Nanobody edits against a DUF2283 domain-containing protein

Target, a DUF2283 domain-containing protein from the Terrabacteria group (possibly a single domain of it): MKIRYFPDTDTLSIRLNDQPSTESEEVAPDVVIDFDADGGVVGLEIDLASSKVDLKALELSGFLTPAAISH

Starting nanobody: QWQLVESGGGLVQAGGSLRLSCTASGFTVSDNNMGWYRQTAGNEREWVAFIYSYGFTIYADSVKGRFTISRDNAKNTVYLQMNSLKPEDTAVYYCATYVGPRRRGRRGDFYWGQGTPVTVSS

This is the structural model for those sequences.
Amino acid sequence: MKIRYFPDTDTLSIRLNDQPSTESEEVAPDVVIDFDADGGVVGLEIDLASSKVDLKALELSGFLTPAAISH
Amino acid sequence: QWQLVESGGGLVQAGGSLRLSCTASGFTVSDNNMGWYRQTAGNEREWVAFIYSYGFTIYADSVKGRFTISRDNAKNTVYLQMNSLKPEDTAVYYCATYVGPRRRGRRGDFYWGQGTPVTVSS
């Protein structure tokens, strides 16, 4: 999973995998879900993210990434 | 009417480079997700490179480190820079997009260009 902020468009991107999108839907104001050809969700974007998200803070927990696998 | 026109294909020796261009009409490249696909004879089209409207790029494993997708919004054009070409990269290359609403409850349409042939000789 890849999380990245794009300052030029004020977009917070959350990619669930590395597959291209063939269809998108805005499911709420400024929230877009991206789908693949099979209807699977491949990612989402939050537009105007600086007004909705504290971009200076991130908490992650419950991930399956022990320190010994950081290669 | 929405159109995609590819150009820049041709014959090149293995190890060489080509840059493909895809010029869009009827819509704005930077407002849409754009991709490059390729097809060899007797096979389904395969995804090669993709750029999301907000700038995120992704690549198929077979081309990572060799191909770069980019765009020039002033020219309404998407590029595929192909370096270190291999005979296995021989295909017809297609530019594609879905052009669609970013508003709730609506879906976009998927469009293809006509393709540009690339041949990589040994």
């Amino acid at each position: 999973m890849k999380i990245r902020y794009f300052p030029d468009t004020d977009t917070l991107s959350i990619r669930l995998n590395d597959q291209p999108s063939t269809e998108s839907e805005e499911v709420a104001p400024d929230v877009v879900i991206d789908f693949d050809a099979d209807g699977g969700v491949v990612g989402l974007e939050i537009d105007l993210a600086s007004s909705k998200v504290d971009l200076k803070a991130l908490e992650l927990s419950g991930f399956l990434t022990p320190a010994a696998i950081s290669h | 009417q929405w159109q995609l026109v590819e150009s820049g294909g041709g014959l090149v020796q293995a190890g060489g480079s080509l840059r493909l261009s895809c010029t869009a009409s009827g819509f704005t490249v930077s407002d849409n997700n754009m991709g490059w696909y390729r097809q060899t004879a007797g096979n389904e089209r395969e995804w090669v490179a993709f750029i999301y409207s907000y700038g995120f790029t992704i690549y198929a494993d077979s081309v990572k480190g060799r191909f770069t997708i980019s765009r020039d919004n002033a020219k309404n054009t998407v590029y595929l820079q192909m370096n270190s070409l291999k005979p296995e990269d021989t295909a017809v290359y297609y530019c594609a997009t879905y052009v669609g609403p970013r508003r709730r409850g609506r879906r976009g349409d998927f469009y293809w260009g006509q393709g540009t042939p690339v041949t990589v000789s040994s």

The site lay mostly on the target's strands. It included Phe6, Thr11, Ser13 and Arg15, the stretch from Asp18 to Glu26, and Val32 with the acidic Asp34, Glu45 and Asp47. Numbering is sequential along each chain and follows no antibody scheme. All structures and binding effects here were computed, not measured.

The first mutant changed binder Ser53 to Arg in CDR2, where the serine had no steady contact with the target. Predicted binding was much stronger. Arg53 formed salt bridges with target Glu45 and Asp47, suggesting that a long, positive side chain reached acids that serine could not. This became the running best.

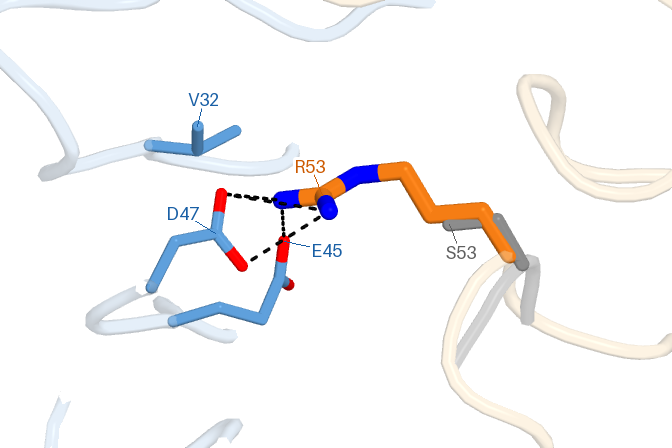
Ser53 to Arg, with the old side chain in gray, the new one in orange, and target Val32, Glu45 and Asp47 in blue. Each close-up shows one of several predicted models, with close polar atoms joined by dashes; only those that persist from model to model count as bonds in the text.

The next mutant combined Tyr54 to Ser in CDR2 with Arg107 to Gln in CDR3. Tyr54 had rested against target Phe6, Thr9, Thr11, Ser13 and Glu45 and hydrogen-bonded to Ser13 and Arg15, while Arg107 had a salt bridge to target Glu23. The pair came out ahead in the prediction, and both edits were carried forward. Ser54 still touched target Phe6 and Thr11, hydrogen-bonded to Glu45, and used its backbone to bond to Thr9 and Glu45. Gln107 made no lasting contact. Binder Asn33 gained hydrogen bonds to target Ser21, Ser24 and Asp34, while binder Tyr98 lost its bonds to those serines. A smaller residue at 54 may have let CDR2 settle closer, though this mutant did not separate the edits.

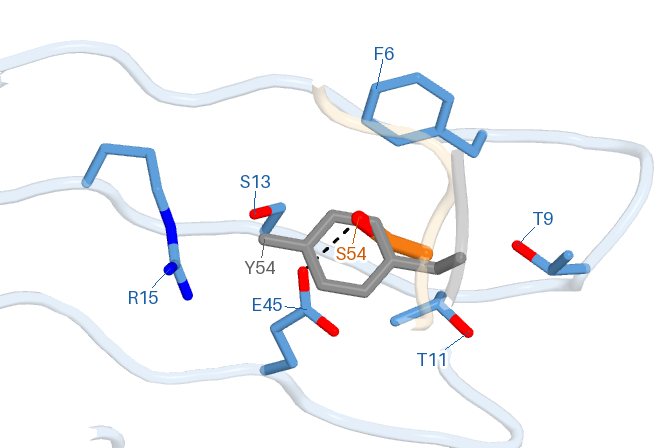
Tyr54 to Ser, with target Phe6, Thr9, Thr11, Ser13, Arg15 and Glu45.

Ser54 to Asp was then paired with Phe110 to Tyr in CDR3. The serine had contacted target Phe6, Thr9, Thr11 and Glu45, and the phenylalanine had leaned on target Thr22. Together the edits were predicted to weaken binding greatly, and no reliable complex emerged. A negative charge beside target Glu45 was a plausible cause, but either edit could have contributed.

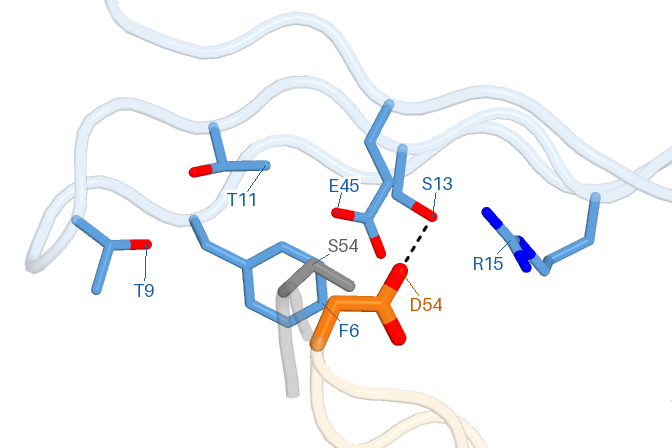
Ser54 to Asp, with target Phe6, Thr9, Thr11 and Glu45.

Ser54 to Tyr exchanged the serine bonded to target Thr9 and Glu45 for the original residue, keeping binder Gln107. This mutant came out far behind the running best in the prediction. Tyrosine recovered its old contacts, including the bonds to target Ser13 and Arg15, but binder Asn33 lost its bonds to target Ser21, Ser24 and Asp34. This pointed to Ser54 as the source of the earlier gain. The ring's own contacts apparently came at the expense of fit elsewhere.

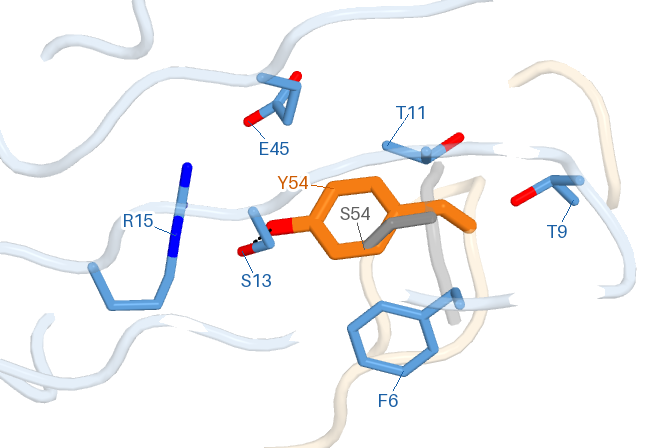
Ser54 to Tyr, with target Phe6, Thr11, Ser13, Arg15 and Glu45.

Ser54 to Thr kept a hydroxyl where serine had bonded to target Glu45, and added a methyl group. The edit was predicted to be strongly deleterious. The binder could not be placed with confidence, perhaps because there was too little room for a branch so near the backbone.

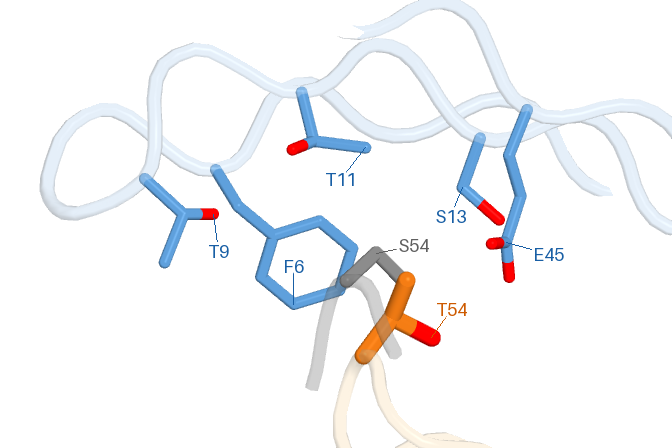
Ser54 to Thr, with target Phe6, Thr9, Thr11 and Glu45.

Another mutant joined Ser54 to Val with Arg102 to Lys in CDR3. Ser54 had bonded to target Thr9 and Glu45, and Arg102 had lain against target Glu25 and Glu26. Predicted binding was much weaker, with no dependable structure to inspect. Valine's branching and lack of a hydroxyl may have mattered, but the lysine's share was unknown.

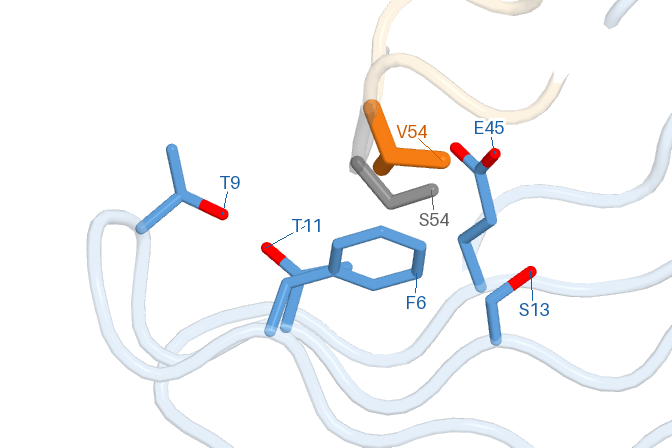
Ser54 to Val, with target Phe6, Thr9, Thr11 and Glu45.

Ser54 to Asp was next made alone, replacing the hydroxyl that bonded to target Glu45 with a carboxylate. It was predicted to weaken binding sharply, and the binder's position was unresolved. Aspartate was thus enough for a large loss without the edit at 110, probably through extra bulk and repulsion from Glu45.

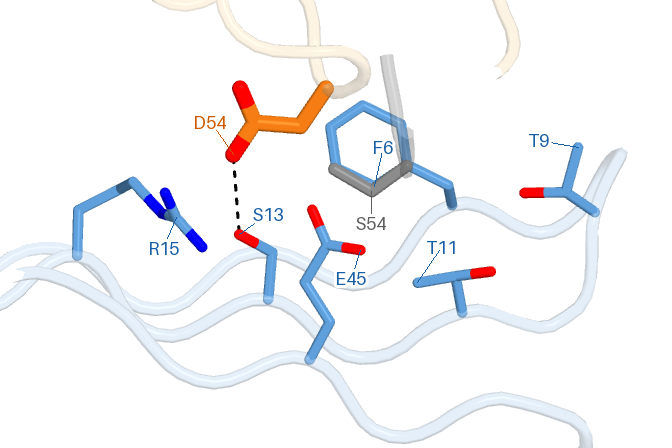
Ser54 to Asp, with target Phe6, Thr11, Arg15 and Glu45.

Tyr52 to Ser shortened a CDR2 residue that had lain against target Arg15, Ser21 and Asp34 and hydrogen-bonded to Arg15 and the backbone of Gln19 and Ser21. The mutant fell far behind in the prediction and gave no trustworthy complex. Serine was presumably too short to fill the ring's space or carry a hydroxyl to the same partners.

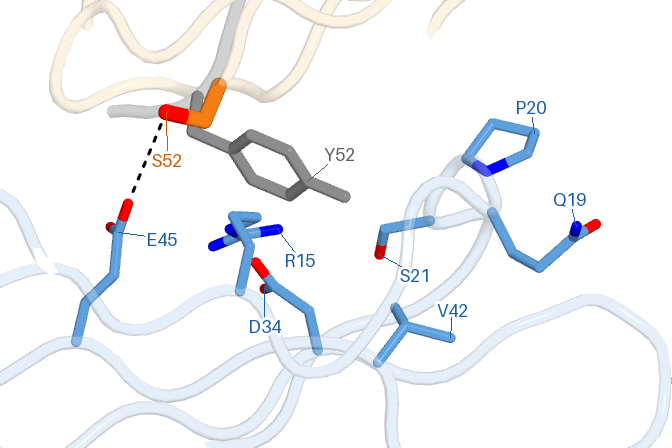
Tyr52 to Ser, with target Arg15, Gln19, Ser21 and Asp34.

Tyr52 to Arg put a long, positive side chain where the ring had met target Arg15 and Asp34. Predicted binding was far weaker, and no clear binding arrangement was found. Any attraction to Asp34 may have been outweighed by the loss of the ring and by the like charge of Arg15.

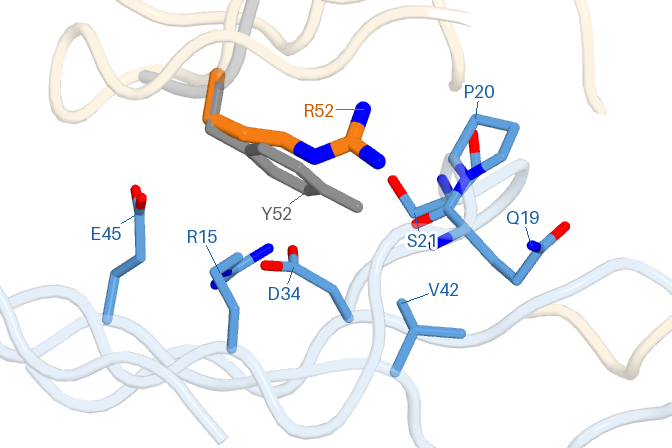
Tyr52 to Arg, laid onto the earlier design's pose, with target Arg15, Gln19, Ser21 and Asp34.

Arg53 to Phe replaced the residue that touched target Val32 and formed salt bridges with Glu45 and Asp47. The edit was predicted to be deleterious. Phe53 sat against Val32 and Glu45 but could not pair with the acids. Binder Arg102 and Arg106 gained salt bridges to target Asp47 and Glu23, respectively, which apparently did not make up for the charge lost at 53.

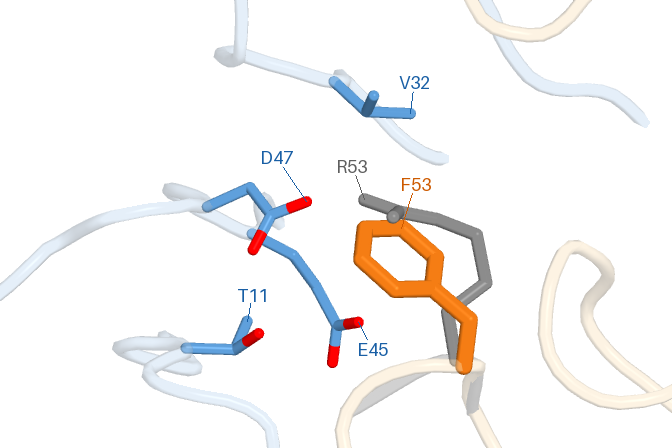
Arg53 to Phe, with target Thr11, Val32, Glu45 and Asp47.

Tyr52 to His placed a smaller polar ring where tyrosine had bonded to target Arg15, Gln19 and Ser21. It was predicted to weaken binding greatly, and the modelled placement was uncertain. An aromatic ring alone seemed insufficient without tyrosine's reach and hydroxyl.

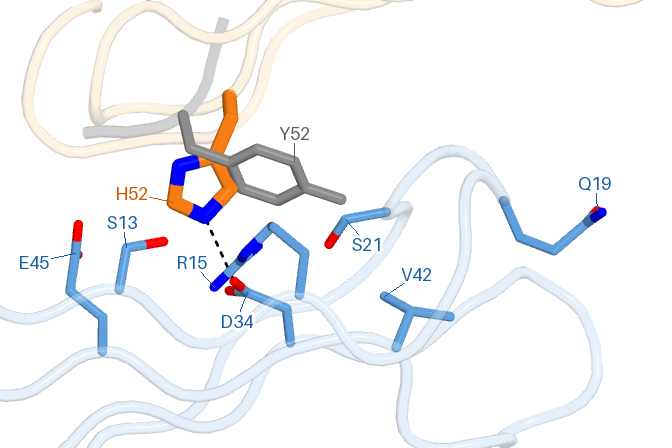
Tyr52 to His, with target Arg15, Gln19, Ser21 and Asp34.

Ser54 to Phe introduced a nonpolar ring where serine had touched target Phe6 and Thr11 and bonded to Glu45. This mutant came out far behind in the prediction, without a credible complex. As with tyrosine, the likely problem was bulk.

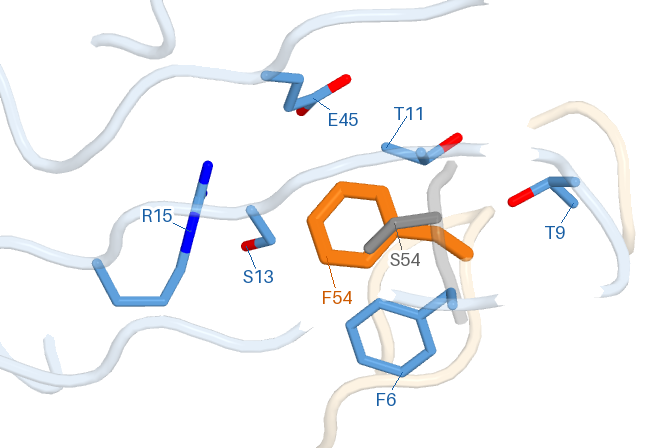
Ser54 to Phe, with target Phe6, Thr11, Ser13 and Glu45.

Ser54 to Val, now alone, removed the hydroxyl that bonded to target Glu45. Predicted binding was much weaker. Valine still touched target Phe6 and Thr11, but the bonds to Thr9 and Glu45 were gone. Binder Asn33 also lost its bonds to target Ser21 and Ser24, and binder Arg53 left target Val32. Even a modest enlargement at 54 seemed to disturb the wider interface.

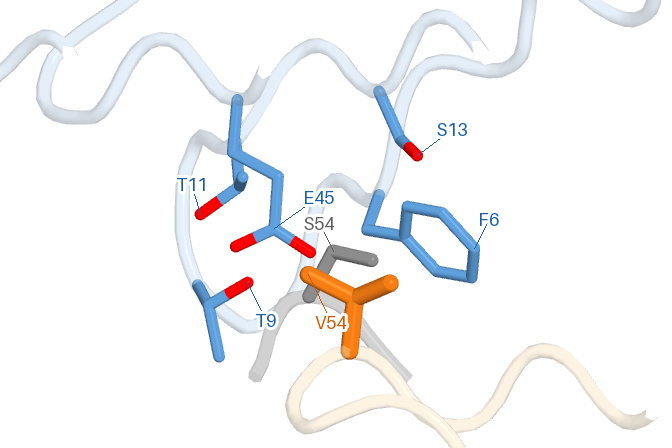
Ser54 to Val, with target Phe6, Thr9, Thr11, Ser13 and Glu45.

Tyr98 to His changed a CDR3 residue that rested on target Thr22 and Glu23. The edit was predicted to strengthen binding, and the mutant became the running best. His98 kept those contacts and added a hydrogen bond to target Ser21, while binder Pro101 gained contact with target Val32. The smaller ring probably set a polar atom at a better distance from Ser21.

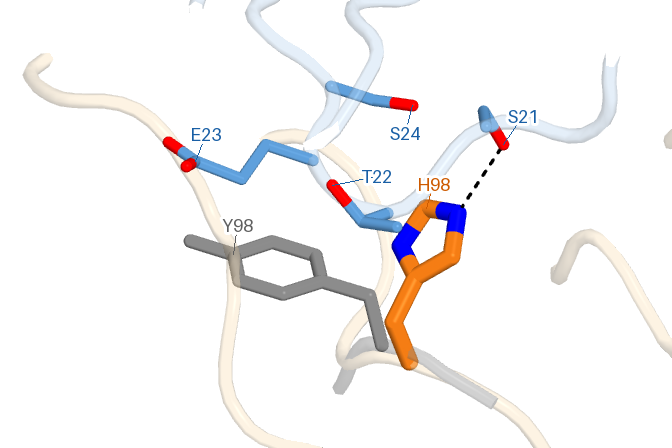
Tyr98 to His, with target Ser21, Thr22, Glu23 and Ser24.

On this background, Tyr52 to Arg again replaced the ring that contacted target Arg15, Gln19, Ser21 and Asp34. It was predicted to be strongly deleterious and yielded no reliable placement. His98 evidently did not relieve the need for tyrosine at 52.

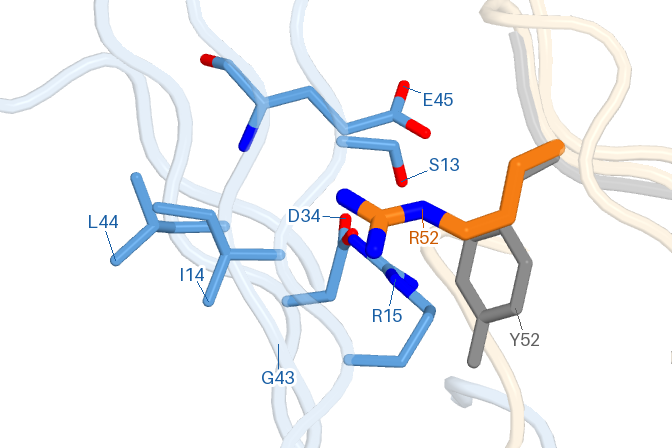
Tyr52 to Arg, laid onto the earlier design's pose, with target Ser13, Arg15, Asp34 and Glu45.

Tyr52 to Ala came together with Pro101 to Tyr in CDR3. Tyr52 had bonded to target Arg15, Gln19 and Ser21, and Pro101 had nestled against target Ser24, Glu25, Glu26 and Val32. Predicted binding was far weaker. Ala52 only grazed target Arg15 and Glu45, and Tyr101 retained just Ser24 and Val32. Binder Ile58 lost contact with target Gln19 and Pro20, and binder His98 lost its bond to target Ser21. The loss matched the other replacements of Tyr52, so the effect of Tyr101 remained unclear.

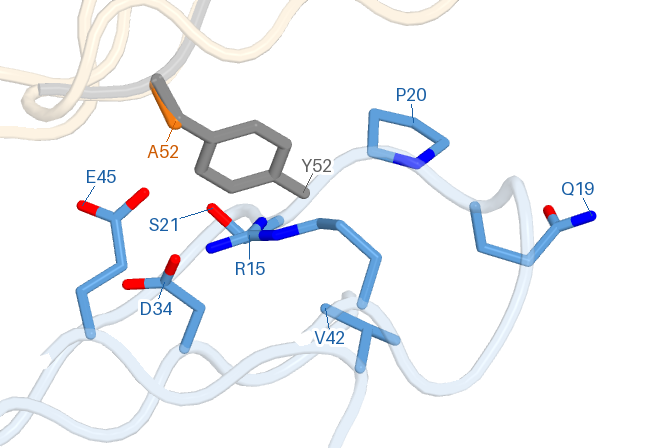
Tyr52 to Ala, with target Arg15, Gln19, Ser21, Asp34 and Glu45.

Ile58 to Lys altered a CDR2 residue lying against target Asp18, Gln19 and Pro20. The mutant came out far behind in the prediction, with no well-defined complex. Despite the nearby Asp18, this spot probably suited compact nonpolar packing better than a flexible, charged side chain.

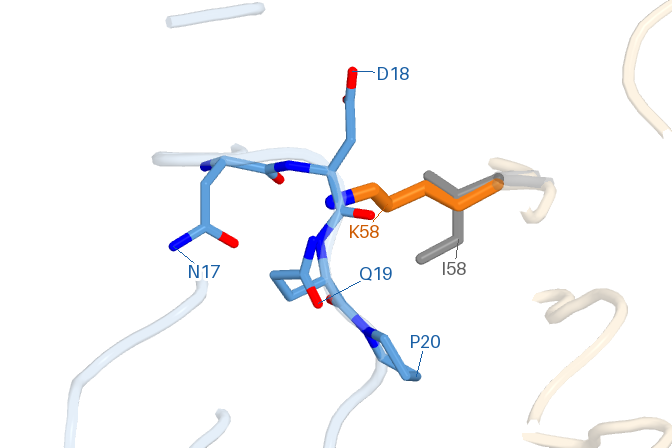
Ile58 to Lys, laid onto the earlier design's pose, with target Asn17, Asp18, Gln19 and Pro20.

Arg53 to Tyr put a hydroxyl-bearing ring in place of the arginine paired with target Glu45 and Asp47. It was predicted to weaken binding. Tyr53 touched target Val32, Glu45 and Asp47 and hydrogen-bonded to Asp47. However, binder Ser54 lost its contact with target Phe6 and its backbone bond to Glu45, and binder Arg102 lost its backbone pairing with target Glu26. A neutral hydrogen bond seemed a poor substitute for the salt bridges.

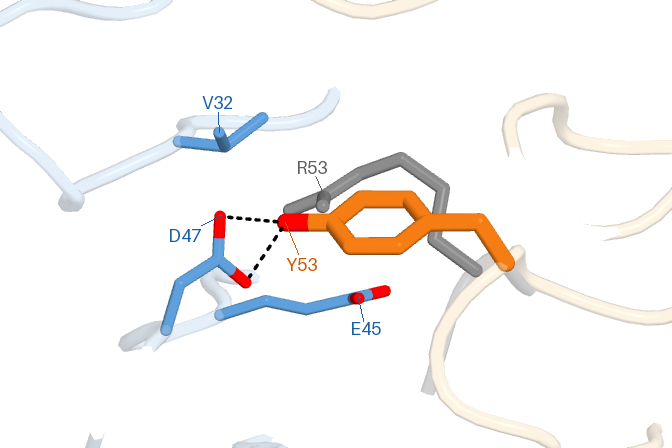
Arg53 to Tyr, with target Val32, Glu45 and Asp47.

Arg53 to Tyr was also combined with His98 to Thr. Arg53 had engaged target Val32, Glu45 and Asp47, and His98 had contacted target Ser21, Thr22 and Glu23. Predicted binding was much weaker. Tyr53 again bonded to Asp47, with the same losses at binder Ser54 and Arg102, but no longer touched Val32. Thr98 reached only Thr22. The drop exceeded that for Tyr53 alone, suggesting that threonine was too short to stand in for histidine.

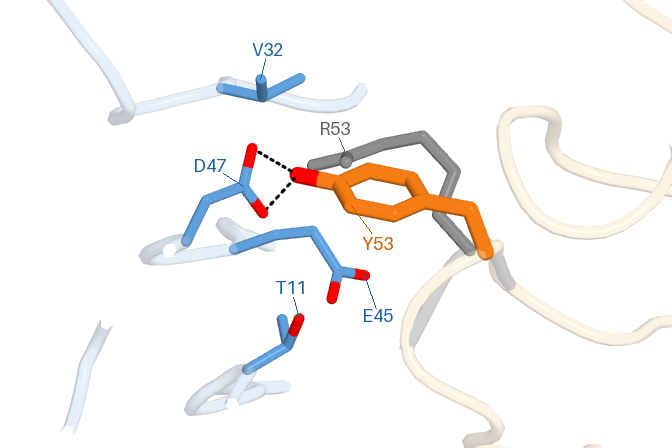
Arg53 to Tyr, with target Thr11, Val32, Glu45 and Asp47.

The best design overall carried Ser53 to Arg, Tyr54 to Ser, Tyr98 to His and Arg107 to Gln. It came out far ahead of the start in the prediction, and its interface was modelled with moderate confidence.

Final nanobody: QWQLVESGGGLVQAGGSLRLSCTASGFTVSDNNMGWYRQTAGNEREWVAFIYRSGFTIYADSVKGRFTISRDNAKNTVYLQMNSLKPEDTAVYYCATHVGPRRRGRQGDFYWGQGTPVTVSS

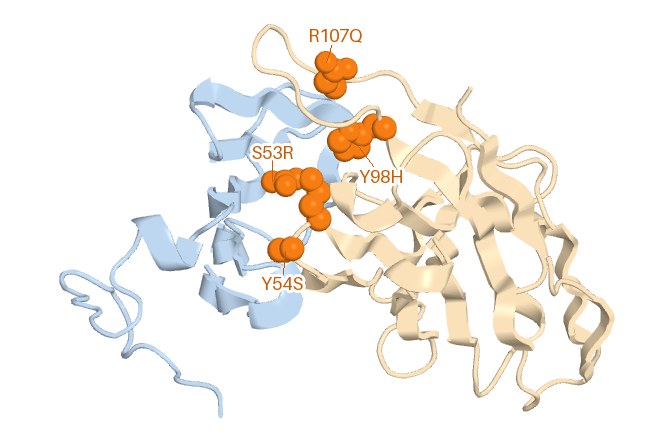
The whole final complex, with the target in pale blue, the binder in pale orange, and side chains that differ from the start as orange spheres.

Against this target, the predictions favored an interface built around CDR2. Binder position 52 called for tyrosine, reaching target Arg15 and the backbone of Gln19 and Ser21. Position 53 did best with arginine facing target Glu45 and Asp47, and position 54 with a small serine bonding to target Thr9 and Glu45. Nonpolar isoleucine at 58 suited the surface around target Pro20, and histidine at 98 in CDR3 supplied a bond to target Ser21. Binder Asn33, Trp47, Phe50, Phe56, Pro101, Arg102, Arg103 and Phe110 also made contact, but none was edited alone, and Gln107 showed no benefit of its own. The predictions disfavored replacing Tyr52, trading the charge at 53 for an aromatic ring, putting lysine at 58 and, less directly, threonine at 98. They also disfavored every larger residue tried at 54, even a tyrosine that itself touched more of the target.